Side-chain changes in a nanobody against a Thiodictyon PqqD family protein

The target was an HPr-rel-A system PqqD family protein from Thiodictyon, possibly a single domain of it: MLSSASNRPPLYEVCPADKLVWAHWEADSSLYHRGTGETHLLSPLPTEIVRTLERGPLTLTELAAVLAGVCETPDSADWQDKLGRILGDLMALEIVDRRDDED

The starting binder was a 125-residue nanobody (VHH): QVQLVESGGGSVQAGGSLRLSCAASGRTISNYNMAWFRQAPGKERENVAVINSDGSITYYAESVKGRFTISRDNAKNTVYLQMNSLKPEDTAVYYCAAALDYLSALRGEGDVDYWGQGTQVTVSS

Predicted complex (target, then binder):
């Protein structure tokens, strides 16, 4: 069990909700970020990542477990690596933030 | 170590379509974020479209939204740009770029790992 003071796993969270504007298509979603002025097209997996994090911050391990159930796939190391890569992309786009410590 | 070669450029009348290909050789590009940039004479190089490594996130410059589609086929080590409803303003040399970092692919700065040689697209009115 990790303490909040020194080595707790990072939490991932969506940027403030008033920054994002969603539009949904059949397979993909469009996400406009008011702060960057950029619109990105998200396939179902990155869409579900952002929607899940809109419900509250999660660690990578927690997110992977939730989405493994939703996507009916094993919660493997490869699955967690895939999610980590997409989270990195979403962080670069300022859609998701990572908190390393307690606020 | 990776060589990117664009093809599919040429001349077309306004309203026409072209499909650009960017074939990579040497190393697989499956871990790379891929982008198309363009540069018209006397203008700065600008981003056209970006696709992340697994294709799950894409970006389009406002000037091309709804007309251009970026896609990738990692098994063929190739990235495509389908360009529809072409306008004279789309006339430029189009470059393929590869970067491990998504922001580098988006902005065409710093740590872009590979650039292609470019292919000319000319749209006549």
């Amino acid at each position: 069990m990790l303490s909040s003071a020194s080595n707790r796993p990072p939490l991932y969270e969506v940027c403030p909700a008033d920054k994002l504007v969603w539009a949904h298509w059949e397979a993909d979603s469009s996400l406009y970020h008011r702060g960057t002025g950029e619109t990105h097209l998200l396939s179902p997996l990155p869409t579900e990542i952002v929607r899940t994090l809109e419900r509250g911050p999660l660690t990578l391990t927690e997110l992977a477990a939730v989405l493994a159930g939703v996507c009916e796939t094993p919660d493997s190391a490869d699955w967690q690596d895939k999610l980590g890569r997409i989270l990195g992309d979403l962080m670069a786009l300022e859609i998701v933030d990572r908190r390393d410590d307690e606020d | 170590q990776v060589q990117l070669v664009e093809s599919g450029g040429g001349s077309v009348q306004a309203g026409g379509s072209l499909r650009l290909s960017c074939a990579a050789s040497g190393r697989t590009i499956s871990n790379y974020n891929m982008a198309w940039f363009r540069q018209a004479p006397g203008k700065e190089r600008e981003n056209v479209a970006v696709i992340n490594s697994d294709g799950s996130i894409t970006y389009y410059a406002e000037s091309v939204k709804g007309r251009f589609t970026i896609s990738r086929d990692n098994a063929k080590n190739t990235v495509y740009l389908q360009m529809n409803s072409l306008k004279p303003e789309d006339t430029a040399v189009y470059y393929c770029a590869a970067a491990l970092d998504y922001l580098s692919a988006l902005r065409g700065e710093g740590d872009v790992d590979y650039w292609g040689q470019g292919t000319q697209v000319t749209v006549s009115s």

Numbering runs sequentially along each chain and follows no antibody scheme. All structures and binding outcomes here were predicted by computation, and none came from an assay.

The site combined a target strand, E38 to L42, with the following S43 and a helical surface including P46 and K82 to L93. In the binder's CDR2, S56 and T58 made backbone hydrogen bonds with target S43 and L41. Between them, I57 packed against target L42, P46 and L90, while Y59 lay against target E38 and H40. Binder N52 hydrogen-bonded to target D89, and framework K65 to target T39. From CDR3, Y102 rested on target D89 and L93. This design served as the current lead until a mutant outranked it.

With L100->K in CDR3, predicted binding was much weaker. The leucine had no steady contact with the target, yet the lysine mutant could not be placed with confidence. The contacts did not explain this, though an effect on the loop's shape was possible.

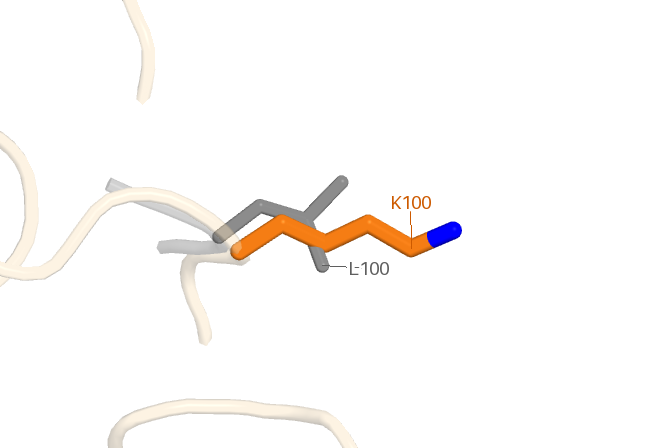
L100->K, with no target residue near enough to draw; close-ups show the old side chain in gray, the new in orange and target residues in blue. Each close-up shows one of several predicted models, with close polar atoms joined by dashes; the description keeps to bonds found in a majority of the models.

The pair I57->V/Y102->L was predicted to bind far worse. Valine shortened the side chain that met target L42, P46 and L90, and leucine removed the ring lying on D89 and L93. No reliable pose emerged. Lost packing was a plausible cause, but neither change could be singled out.

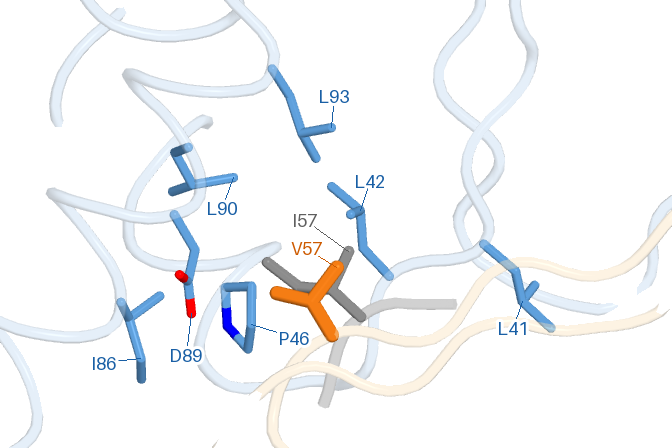
I57->V near target L42, P46 and L90.

Y102->F on its own greatly reduced predicted binding. Phenylalanine kept a ring to offer target D89 and L93, but the binding geometry became uncertain. This suggested that the tyrosine hydroxyl mattered, although the original contacts showed only packing.

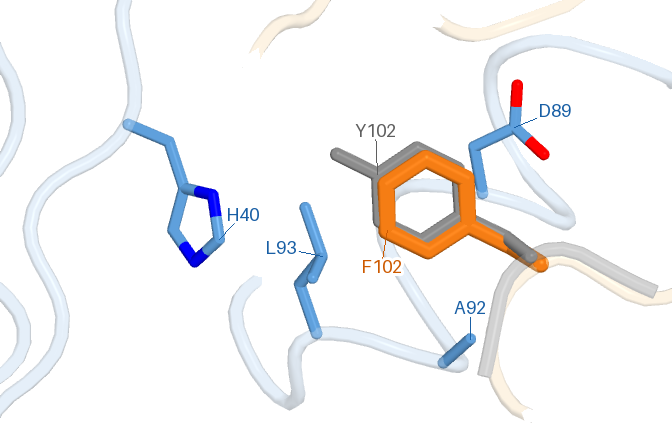
Y102->F beside target D89, A92 and L93.

Predicted binding was weaker for S56->M in CDR2. Methionine preserved the backbone hydrogen bonds to target S43 and the contact with P46, and added packing on S43, L45 and K82. The extra contact brought no benefit, perhaps because a small polar residue better suited this spot beside the paired backbones.

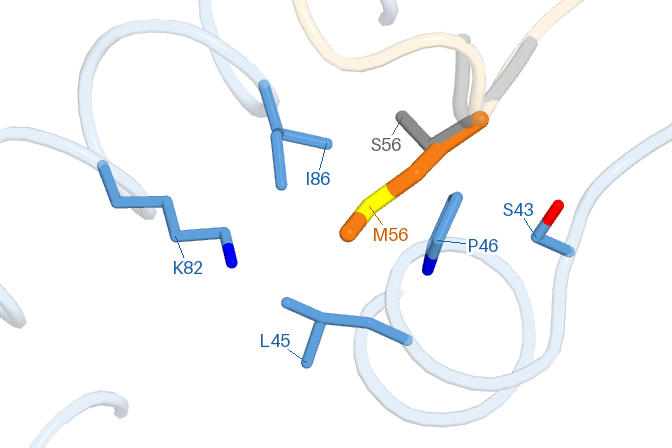
S56->M among target S43, L45, P46 and K82.

The S56->F mutant was predicted to bind much worse. Where serine had bonded to target S43 and touched P46, phenylalanine gave no dependable arrangement. A rigid ring may have been hard to accommodate so close to the target's backbone.

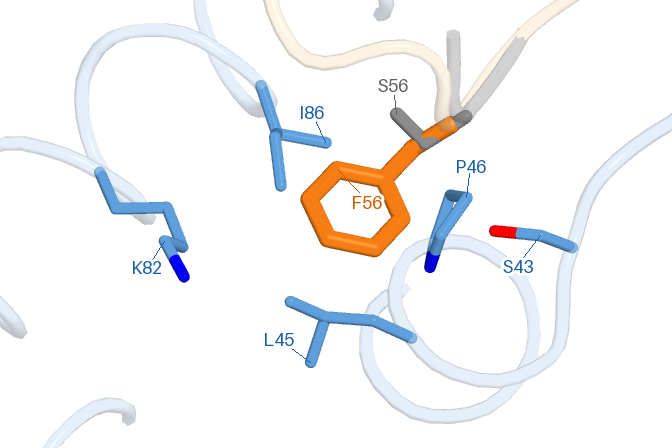
S56->F near target S43, L45 and P46.

Combining Y59->V/Y102->F left predicted binding far weaker. The tyrosines had packed on target E38 and H40 and on D89 and L93, respectively, and the mutant's placement was unresolved. Since Y102->F had already been damaging alone, this said little about valine at 59.

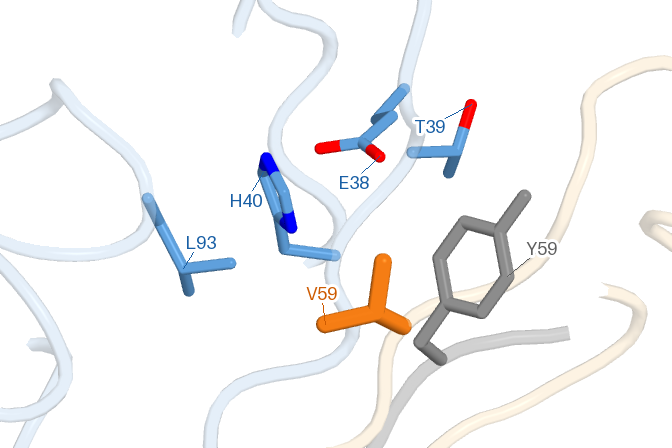
Y59->V beside target E38, T39 and H40.

Y59->I also sharply reduced predicted binding. Isoleucine replaced the ring on target E38 and H40 with a branched hydrocarbon, and no trustworthy pose was found. A wholly nonpolar side chain was probably a poor partner for these polar residues.

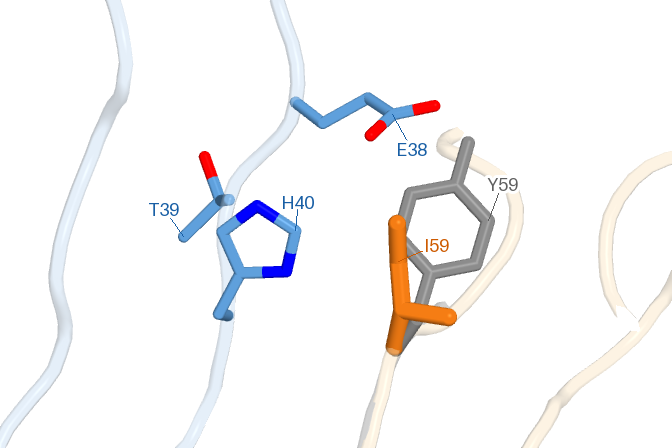
Y59->I facing target E38, T39 and H40.

In CDR1, N33->Y made predicted binding much weaker. The asparagine had only grazed target D89, and with tyrosine the complex was poorly defined. The larger residue may have disturbed the binder's surface near that aspartate.

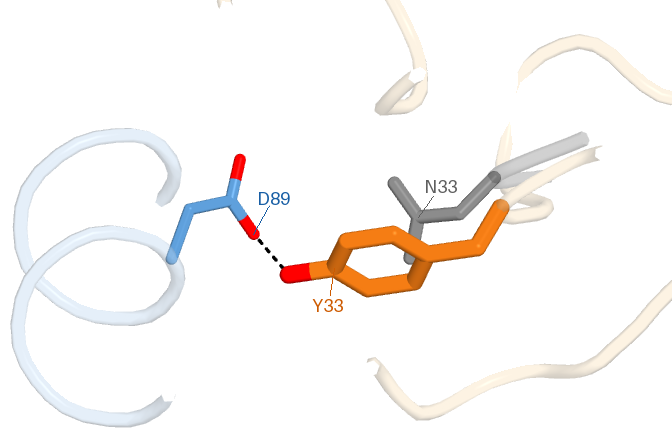
N33->Y near target D89.

The CDR3 change L103->W was predicted to bind worse. Leucine had made only glancing contact with target A92, and tryptophan left the pose in doubt. Its broad ring may have fitted this edge of the site badly.

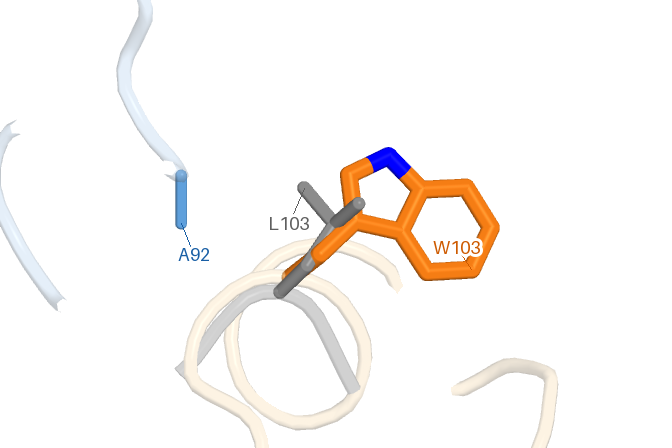
L103->W next to target A92.

For N33->A, predicted binding was greatly reduced. Alanine removed the amide that had brushed target D89, and the model settled on no clear pose. With both a larger and a smaller replacement faring badly, N33 seemed to have a role beyond its faint contact, possibly in supporting the binding loops.

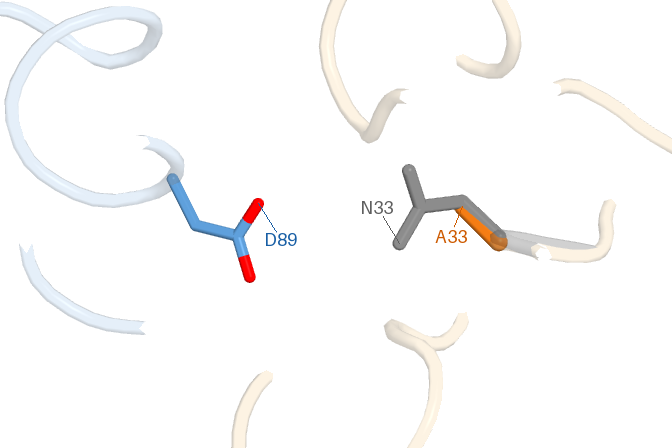
N33->A near target D89, overlaid on the current lead's pose.

I57->E was predicted to bind far worse. It put a carboxylate where isoleucine had met target L42, P46 and L90, and no convincing complex resulted. Burying a charge in that hydrophobic patch would be expected to cost a great deal.

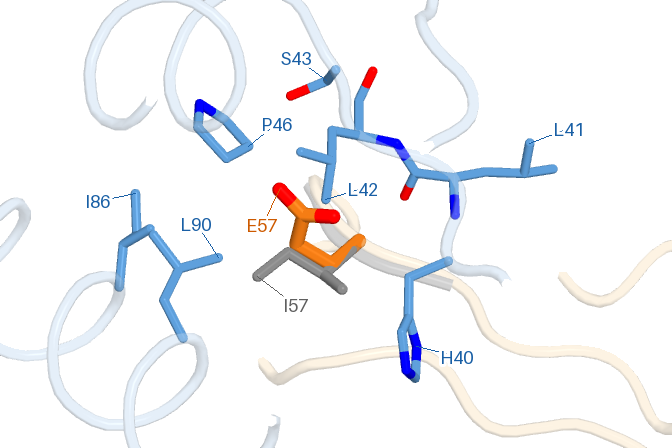
I57->E near target L42, P46 and L90, overlaid on the current lead's pose.

Predicted binding was reduced by S53->Q in CDR2. Serine had lightly touched target R85, whereas glutamine held no steady target contact. The longer side chain apparently found no partner, though so small a loss of contact hardly explained the result.

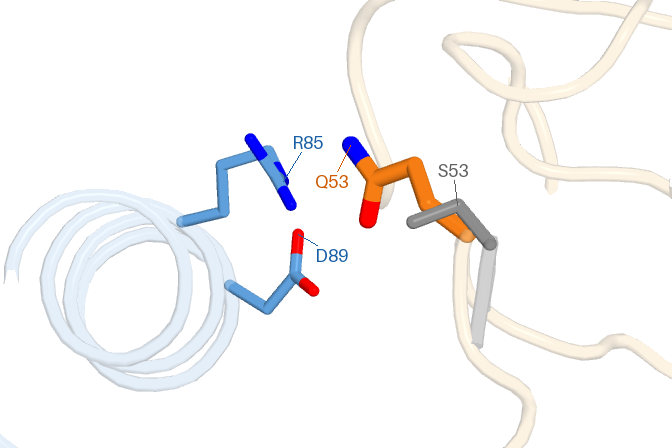
S53->Q near target R85 and D89.

With S56->I/T58->D, predicted binding was far weaker. Both original residues had paired their backbones with the target, at S43 and L41, and the mutant had no well-supported pose. Added bulk at 56 or an aspartate, which favors strands less than threonine does, could have upset that pairing; the two were not separated.

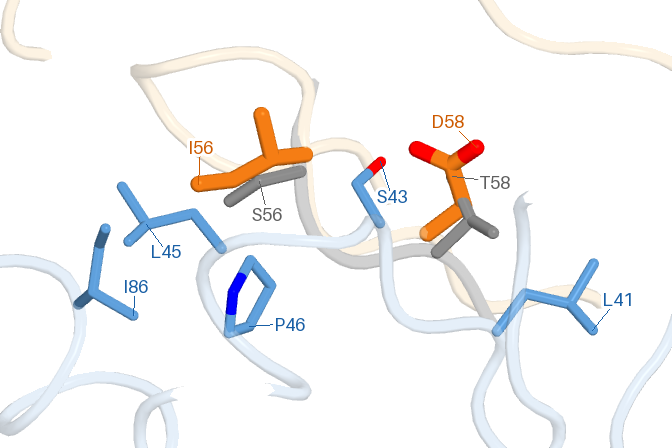
S56->I/T58->D along target L41, S43 and P46.

Y59->T made predicted binding much stronger. Threonine gave up the tyrosine's packing on target E38 but still packed on H40 and now formed a hydrogen bond with it. Isoleucine, also branched, had done badly here, which pointed to a short side chain bearing a hydroxyl as the useful feature. This mutant became the current lead.

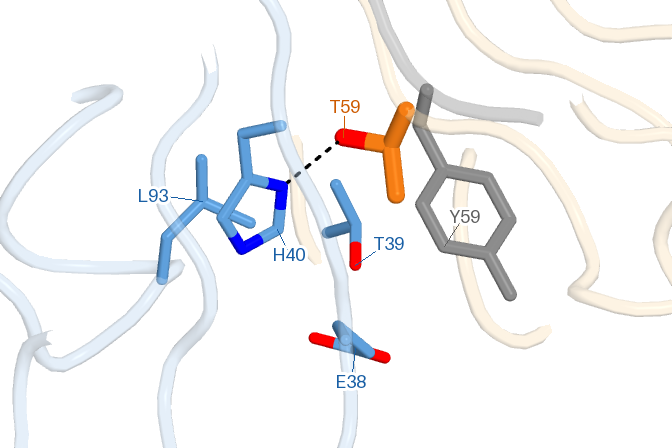
Y59->T beside target E38, T39 and H40.

Against the new lead, I57->F/T59->R was predicted to bind much worse. It placed a ring at the target's L42, P46 and L90 patch and removed the threonine bonded to H40, leaving the binder's position uncertain. Crowding, the lost hydrogen bond or both could have been responsible.

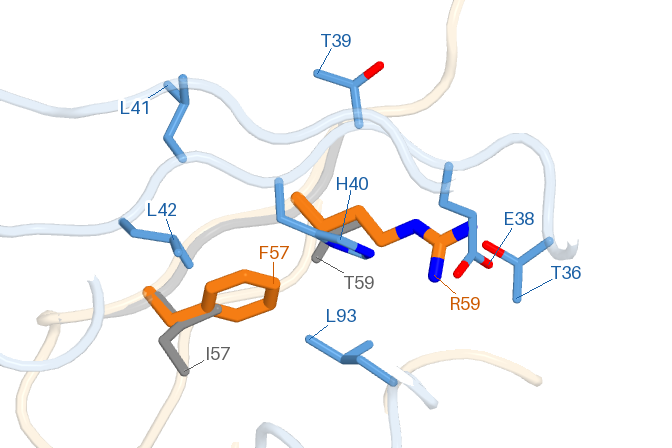
I57->F/T59->R near target H40, L41 and L42, overlaid on the current lead's pose.

Predicted binding was improved by L103->V. Valine packed against target A92, which leucine had scarcely reached, so the compact side chain appeared to sit more snugly against the helix. It was carried forward with T59 in the current lead.

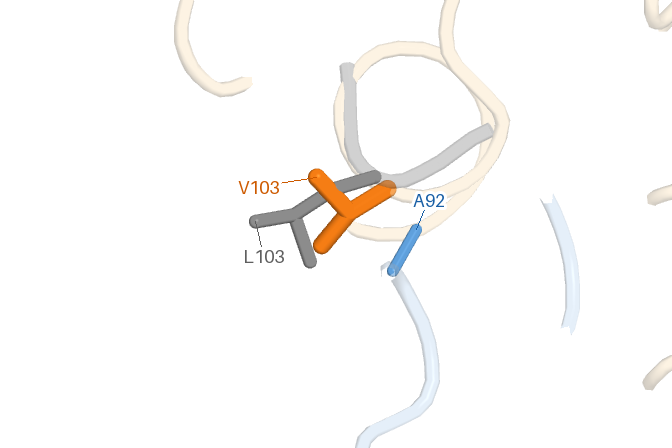
L103->V next to target A92.

The CDR2 change D54->S greatly reduced predicted binding. Aspartate had skimmed target K82 and I86, and serine retained only the light contact with I86. The missing negative charge offered a likely explanation, since target K82 and R85 made this region positive.

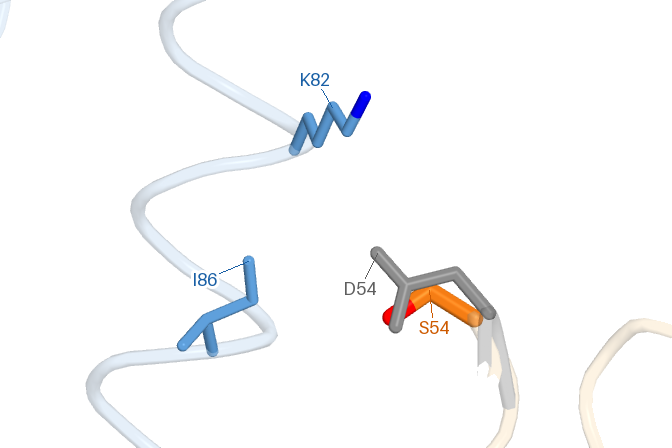
D54->S near target K82 and I86.

S56->W was predicted to bind far worse. Tryptophan kept the backbone bonds to target S43 and the contact with P46, adding packing on S43, K82 and I86. Elsewhere, binder D54 gained a salt bridge with target R85, and binder K65 packed on target T39. These gains did not account for the outcome, but every larger residue tried at 56 had now appeared in a poorer mutant.

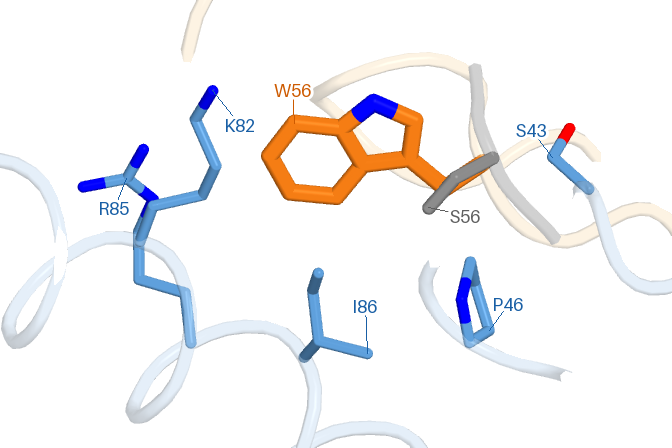
S56->W among target S43, P46, K82, R85 and I86.

For L100->K/V103->R, predicted binding was stronger. In place of valine's packing on target A92, arginine hydrogen-bonded to the A92 backbone and formed a salt bridge with target E38, while binder R107 lost its own bridge to E38. Like leucine before it, K100 made no steady target contact. The new contacts and the earlier poor showing of L100->K made arginine the likelier source of the gain, but it was never tested alone. Both changes were kept.

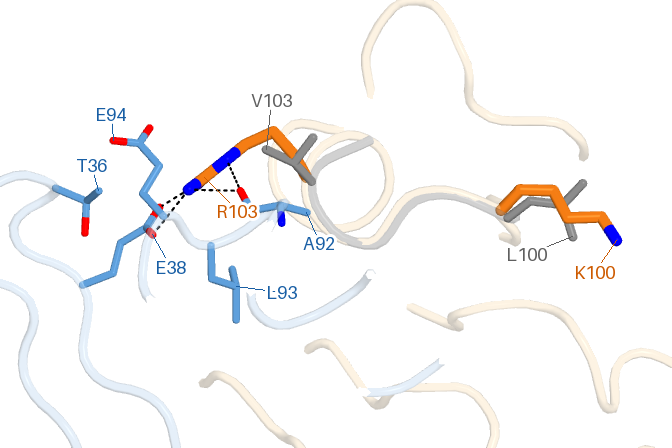
L100->K/V103->R, with target T36, E38, A92, L93 and E94.

That mutant was the best design overall, differing from the start by Y59->T/L100->K/L103->R: QVQLVESGGGSVQAGGSLRLSCAASGRTISNYNMAWFRQAPGKERENVAVINSDGSITTYAESVKGRFTISRDNAKNTVYLQMNSLKPEDTAVYYCAAAKDYRSALRGEGDVDYWGQGTQVTVSS

It was predicted to bind far better than the starting nanobody, and its interface was modelled with confidence. It retained the CDR2 backbone pairing and the contacts of N52, I57 and Y102. Binder N31 also hydrogen-bonded to and packed on target R85, and framework Y60 packed on target L41.

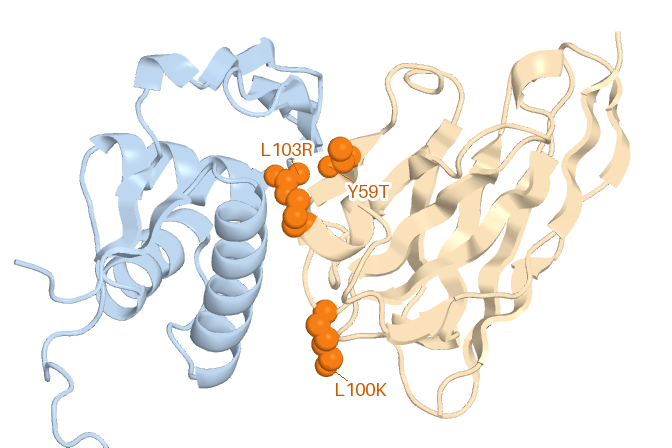
The final complex, with the target pale blue, the binder pale orange and side chains that differ from the start as orange spheres.

The predictions favored a binder whose CDR2 backbone paired with target L41 and S43, with a small serine at 56, threonine at 58 and isoleucine at 57 covering target L42, P46 and L90. Around that core, they favored a short hydroxyl-bearing residue at 59 for target H40, tyrosine at 102 over D89 and L93, and the retention of N52 and N33 near D89 and of acidic D54 near K82. Position 103 had room for improvement, through compact packing on target A92 or, in the company of K100, an arginine reaching E38 and the A92 backbone. They disfavored bulk at 56, a negative charge at 57, a purely aliphatic residue at 59, loss of the Y102 hydroxyl, glutamine at 53, tryptophan at 103 and lysine at 100 on its own. Additional contacts did not reliably improve predicted binding, and residues with little direct contact were not safe to replace.